The target is a CENP-V/GFA domain-containing protein from Enterococcus.

Target sequence: MDVSGSCLCGKVTINLTGVAKEITVCHCSLCQKFHGGPMFALAPCAEDQIALQGAKWLRRYDSSEWAQRGFCSQCGSSLFFYLKEAHTYFFAAGLFGNLPEAVLTEEIYTKDQPHFYHFAEPTTRWQKLQNP

Starting minibinder: GPSVDGFSDKQLKRAIKLLTRAIFENSKDKEVLKRVYRLAMSEKPDDYEDIAEALIELAGPHAEPVVKEVQ

Modelled complex:
């Protein structure tokens, strides 16, 4: 998929090329806090797949030794999870609108999933770290 | 094989970082890389030991030098 999206205020714009159509949802408690719900993550993007404008409005929170979480400093929109050692970005799907080709296929950390929601889509569900 | 038994949280975090690097430097297997992505999405301290153990398995022969360096 080739997709275009932005933060809420429009100061950060993002163009992605060659993104796989499969979406993963992470239910972990840290994603819940950062995104205000589970994270609907686009497939991993390498740096050469990403054209980002408005970098002066991009802030990064070093959430662990191996990861950063990016957000817009003007409007607070959650943008991505970044895996430092892999130089790999997982953008929040909501930044890109409808995504007509995208398919929800996988849910991770379902042990942290709040009781009040579930999805109708058939997905591979991972309770924690240990099962395919 | 290598073990993280008795590692502090500081040692576990360092092991996770270095094991992730070792896997991405030495593997092109898409299924291995997908497993690493799933593991790395959790940053919860309660998961550190389980993450490190799973990464040791995925790193194969590259795990031992990392675990020894972190000790």

All structures and binding effects described here are computed predictions, not laboratory measurements.

## Mutant 1: K17Y and R21Q

On binder helix 1, K17 lies against target E65 and E85, and R21 forms a salt bridge with E85. According to the prediction, the double mutant binds far worse than the starting sequence, which remains the working design. Both new residues hydrogen-bond to E85, and Y17 also reaches target W66, but the salt bridge is gone. Removing two positive charges beside an acidic patch is the likely problem.

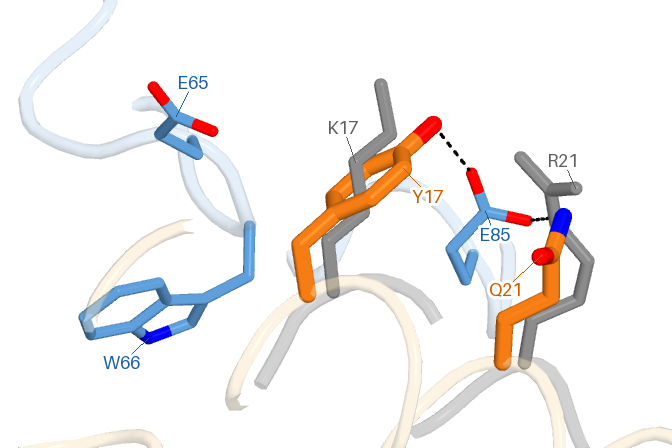
K17Y and R21Q near target E65, W66 and E85, with old side chains gray, new ones orange and target residues blue. The close-ups each come from a single predicted structure, whose polar contacts are dashed; the text goes by what most predictions agree on, which may be fewer bonds.

## Mutant 2: R35A

R35, on binder helix 2, has no steady contact with the target. The mutant is predicted to bind more strongly, so R35A joins the working design. Alanine makes no lasting contact either, and the contacts at this position do not explain the gain.

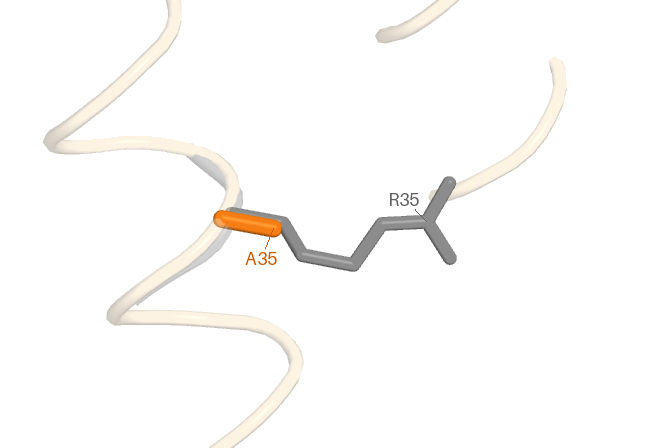
R35A, with no target residue close enough to be drawn.

## Mutant 3: S42D

S42, in the binder loop after helix 2, touches target C28 and Y109. Relative to the working design, S42D is expected to bind worse. Aspartate keeps Y109 but loses C28, and binder M41 comes off target F90. A charged group may be harder to accommodate here than a small hydroxyl.

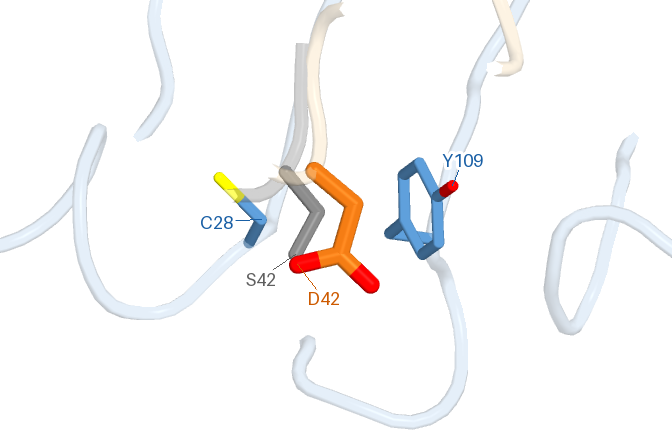
S42D beside target C28 and Y109.

## Mutant 4: I16Y

I16, on binder helix 1, rests against target W66. With I16Y, the complex is predicted to form far less readily. Tyrosine still touches W66 and adds a hydrogen bond to it, but binder K17 and M41 lose their hydrogen bonds to target E65 and R69, respectively. The larger ring probably disturbs the surrounding fit.

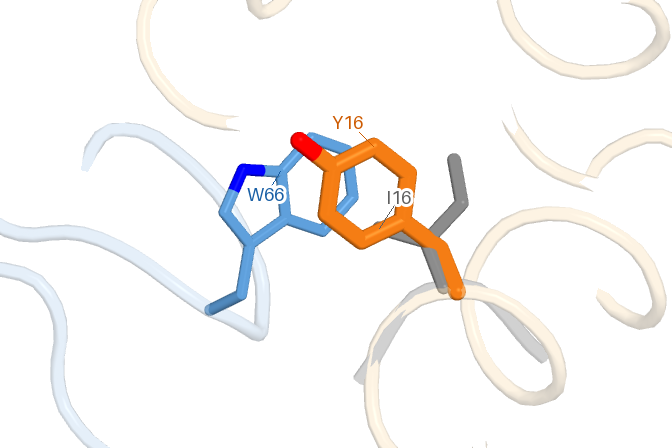
I16Y beside target W66.

## Mutant 5: K44G

Binder loop residue K44 touches target L30 and forms a salt bridge with D112, close to the target's like-charged K111. The prediction has K44G binding worse than the working design. Glycine only grazes L30 and cannot pair with D112. The cost could come from those lost contacts, a more flexible loop, or both.

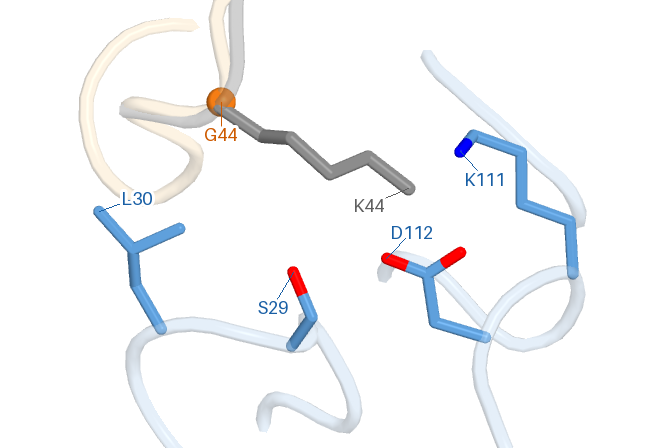
K44G near target S29, L30, K111 and D112.

## Mutant 6: Y37W and I51Y

Y37, on binder helix 2, covers target P44, L83, T88 and F90, while I51 on helix 3 just brushes target Y109 and L129. Modelled binding is weaker for this pair than for the working design. W37 retains only F90, and Y51 touches target W66 instead. Tryptophan may be the wrong shape for the tyrosine's site, though either substitution could be responsible.

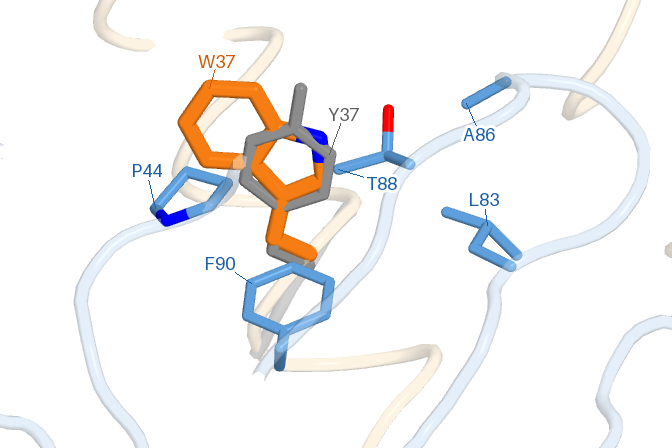
Y37W with target P44, L83, A86, T88 and F90.

## Mutant 7: A40G and Y48E

A40, on binder helix 2, touches target L83 and makes a backbone hydrogen bond to target W66, which Y48 on helix 3 also contacts. Relative to the working design, the mutant is predicted to bind worse. Both positions keep their W66 interactions, but G40 loses L83. Reduced hydrophobic packing and glycine's poor helix propensity are plausible causes.

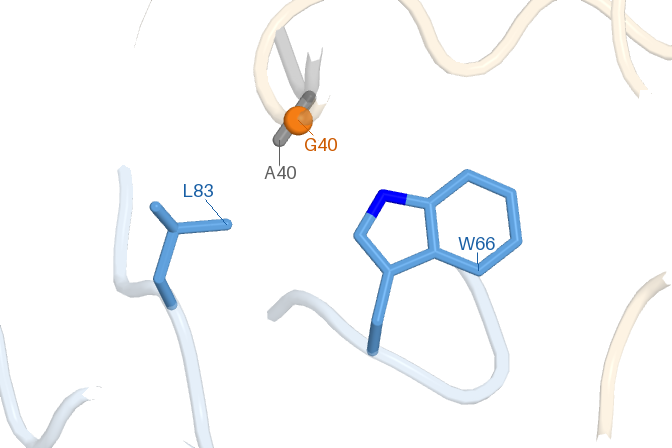
A40G beside target W66 and L83.

## Mutant 8: F24Y

F24, on binder helix 1, sits against target L83 and A86. If it becomes tyrosine, the complex is expected to form less readily. Y24 keeps only A86, and binder T20 and Y37 also lose L83. The added hydroxyl seems to unsettle a shared hydrophobic cluster.

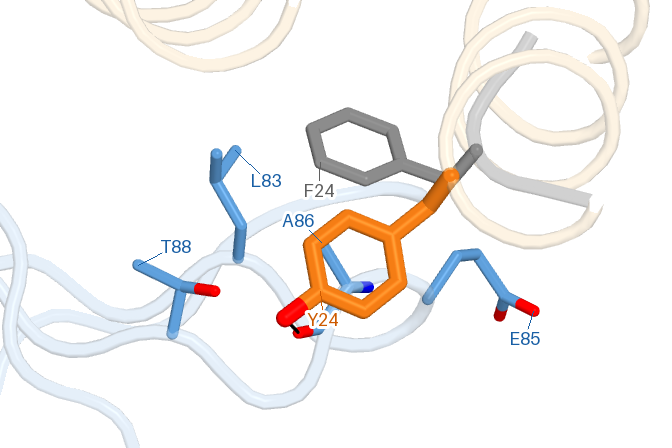
F24Y with target L83, E85, A86 and T88.

## Mutant 9: R21M and F24H

Binder R21 pairs with target E85, and F24, a helical turn away, touches target L83 and A86. According to the prediction, this mutant binds worse than the working design. M21 touches E85 without a salt bridge, and H24 retains only A86. Lost charge pairing and poorer hydrophobic packing may both contribute.

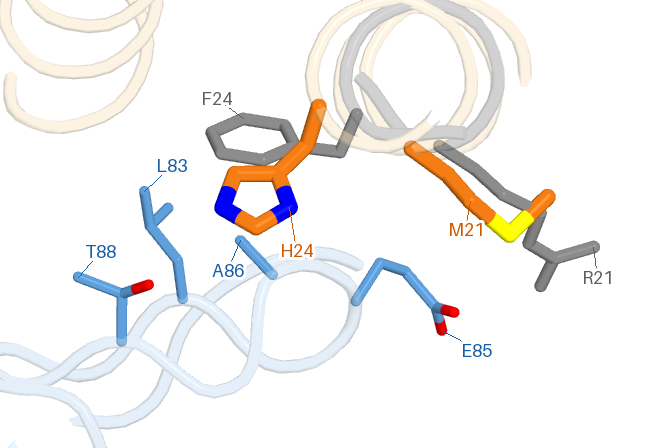
R21M and F24H near target L83, E85, A86 and T88.

## Mutant 10: I16M and A40F

Binder I16 and A40 meet target W66 from different helices, and A40 also touches target L83. Computed binding is far weaker than for the working design. Both new side chains contact W66, but position 40 loses its backbone hydrogen bond, and binder K17 loses target E65 and its salt bridge to E85. Phenylalanine may be acting as a wedge, although its effect is not isolated.

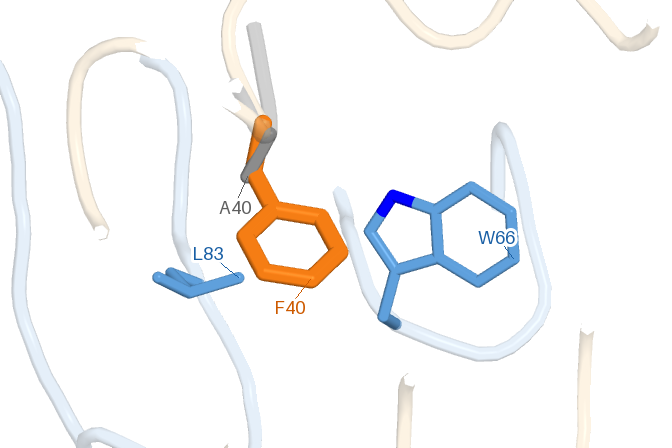
A40F beside target W66 and L83.

## Mutant 11: K17I and D47E

In the working design, K17 hydrogen-bonds to the backbone of target E65 and pairs with E85. D47, on binder helix 3, pairs with target K111 near D112. The double mutant is predicted to bind worse. E47 adds a salt bridge to target K128, while I17 keeps its packing but neither polar interaction. The new bridge apparently cannot make up for the lysine.

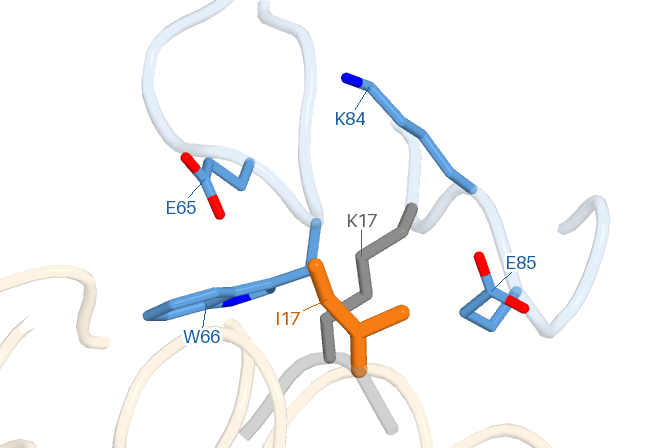
K17I with target E65, W66, K84 and E85.

## Mutant 12: K17H

Here binder K17, which links target E65 and E85, changes alone. With histidine, the complex is expected to form less readily. H17 keeps the bond to the E65 backbone but offers E85 a hydrogen bond in place of a salt bridge. Since histidine is mostly neutral, this suggests that the charge itself matters.

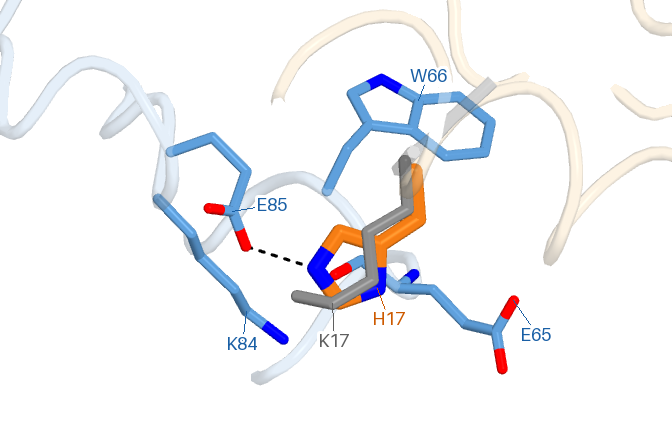
K17H with target E65, W66, K84 and E85.

## Mutant 13: Y37E and E43Y

Binder Y37 covers the patch around target F90. E43, in the binder loop, hydrogen-bonds to target S63 and S64, pairs with R69, and touches W66 and F81. The prediction puts this mutant below the working design. E37 loses target L83 and T88, while Y43 merely rests on S64 and W66. Both sites look mismatched, with a charge on a largely nonpolar patch and a ring where a carboxylate fits.

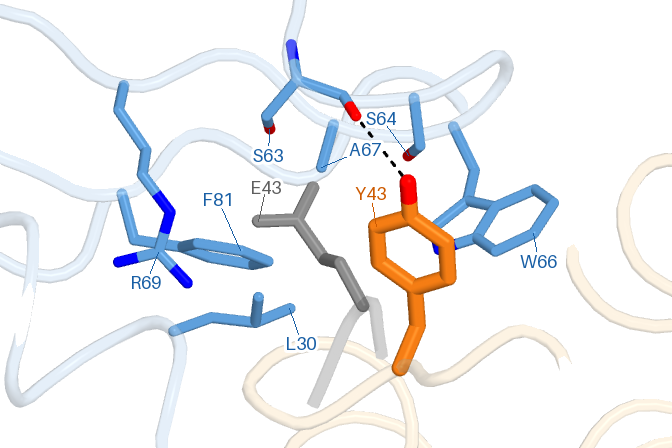
E43Y among target S63, S64, W66, R69 and F81.

## Mutant 14: K13Q

K13, on binder helix 1, touches target E65 and W66. Predicted binding is stronger with glutamine, so K13Q joins R35A in the working design. Q13 keeps both contacts, reaches target S64 and hydrogen-bonds to the E65 backbone, while binder K17 gives up its own bond there in this model. An amide probably suits this exposed backbone better than a lysine that makes no salt bridge.

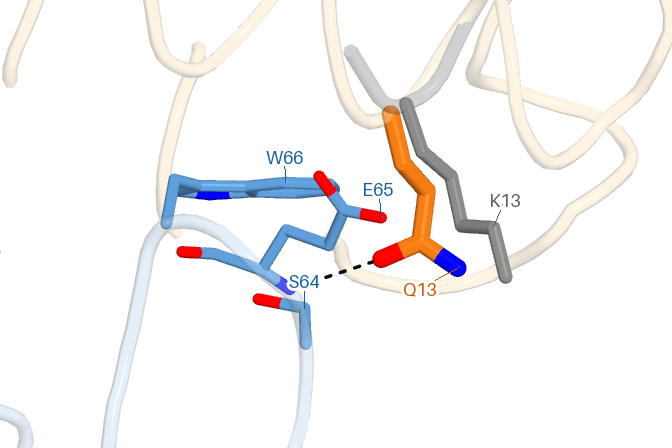
K13Q beside target S64, E65 and W66.

## Mutant 15: I16M and A40I

Binder I16 lies on target W66, while A40 bonds to W66 through its backbone and touches target L83. Relative to the updated working design, this pair is predicted to bind worse. M16 stays on W66, and I40 keeps the hydrogen bond while adding packing against target W66 and F81. Those extra contacts may reflect crowding, but I16M is also in mutant 10 and could contribute to both losses.

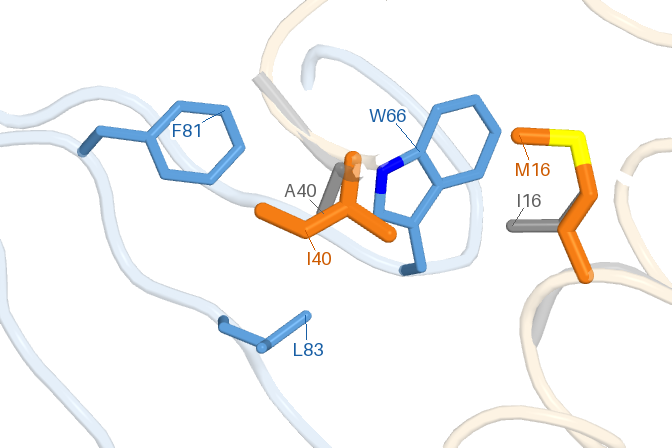
I16M and A40I near target W66, F81 and L83.

## Mutant 16: Y37R

Binder Y37 spans target P44, L83, T88 and F90. With arginine there, the complex is predicted to form far less readily. R37 holds only F90, and binder T20 and M41 lose target L83 and F90, respectively. Together with the tryptophan and glutamate mutants, this suggests a site that favors an uncharged ring of tyrosine's size.

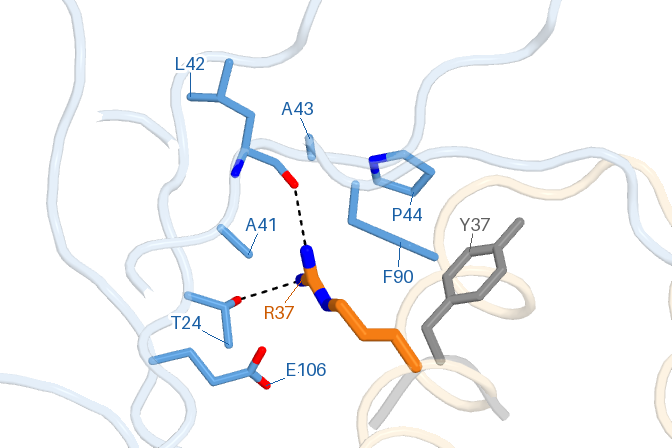
Y37R among target residues including P44, F90 and E106.

## Mutant 17: M41F and K44S

M41, at the end of binder helix 2, sits among target C26, F81, F90 and I108, with a backbone hydrogen bond to R69. Binder K44 touches target L30 and pairs with D112. According to the prediction, the mutant binds better, and both substitutions enter the working design.

F41 keeps methionine's interactions and adds target M39 and A41, so it plausibly fills the hydrophobic pocket more fully. S44 only skims target S29 and L30, giving up the salt bridge but also the repulsion from K111. Neither substitution is tested alone, so the credit belongs to the pair.

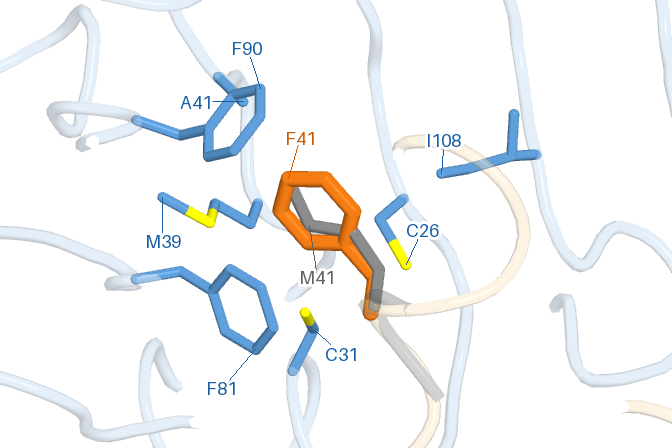
Binder M41F among target C26, M39, A41, F81, F90 and I108.

## Mutant 18: S42I and E43M

In the binder loop, S42 touches target C28 and Y109, and E43 makes polar bonds to target S63, S64 and R69. Modelled binding is far weaker than for the working design. I42 loses C28, and M43 keeps much of the packing but none of those bonds. Backbone hydrogen bonds from binder L39 and F41 also disappear, suggesting that this loop helps seat the end of helix 2.

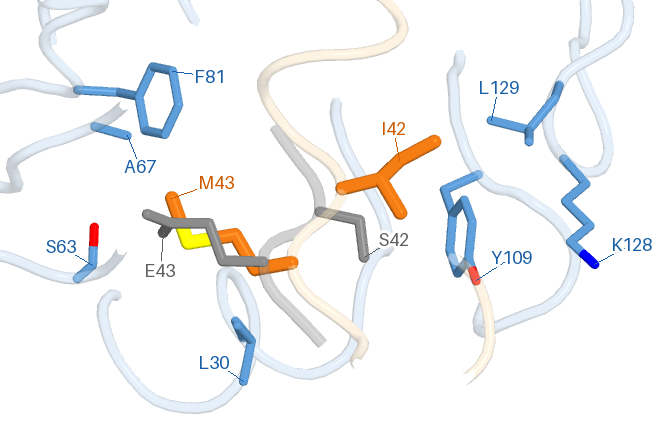
S42I and E43M near target L30, S63, F81 and Y109.

## Mutant 19: K17W and T20K

On binder helix 1, K17 bonds to target E65 and E85, and T20 touches target L83 and E85. Relative to the working design, the mutant is expected to bind far worse. W17 finds no stable contact, and K20 touches only E85. Binder Q13 also loses E65, and R21 loses its salt bridge. The bulkier pair probably displaces this face of the helix.

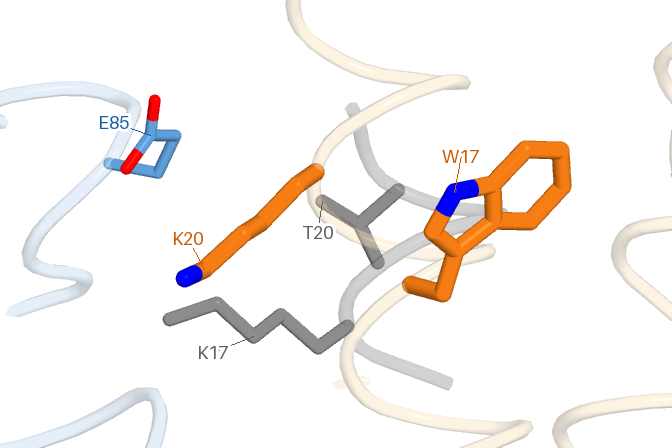
K17W and T20K near target E85, with the old binder laid onto the new pose.

## What the target wants

The best design carries K13Q, R35A, M41F and K44S, and is predicted to bind far better than the start, with a confidently modelled interface.

Final sequence: GPSVDGFSDKQLQRAIKLLTRAIFENSKDKEVLKAVYRLAFSESPDDYEDIAEALIELAGPHAEPVVKEVQ

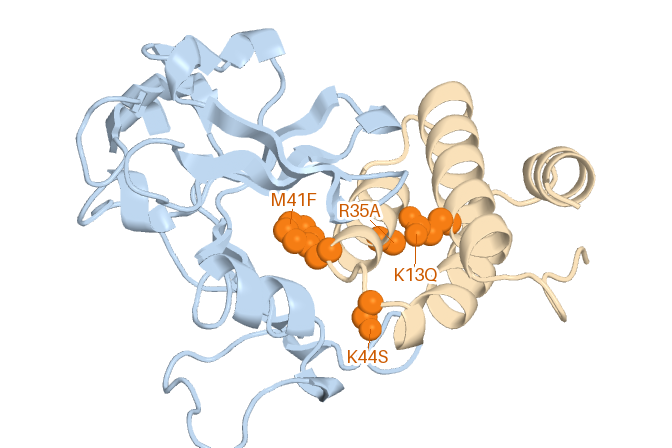
The final complex, with the target pale blue, the binder pale orange and side chains that differ from the start as orange spheres.

The predictions favor a closely fitted hydrophobic center. That means tyrosine at binder position 37 over target P44, L83 and F90, phenylalanine at 24 beside target A86, and phenylalanine at 41, tested together with serine at 44, in the pocket lined by target C26, F81 and I108. Next to target W66, they favor keeping binder I16 and the small A40.

Around that center, they favor specific polar partners: binder E43 for target S63, S64 and R69, positive K17 and R21 for target E85, and Q13 for the backbone of target E65. Serine is preferred at binder position 42, and alanine over arginine at 35, although neither of those two steadily touches the target.

The changes to avoid, on these predictions, are adding bulk beside target W66, putting charge at binder positions 37 or 42, introducing glycine at 40 or 44, and trading the salt bridges at 17, 21 and 43 for neutral contacts. A new contact is worth judging by what its neighbors lose in making room for it.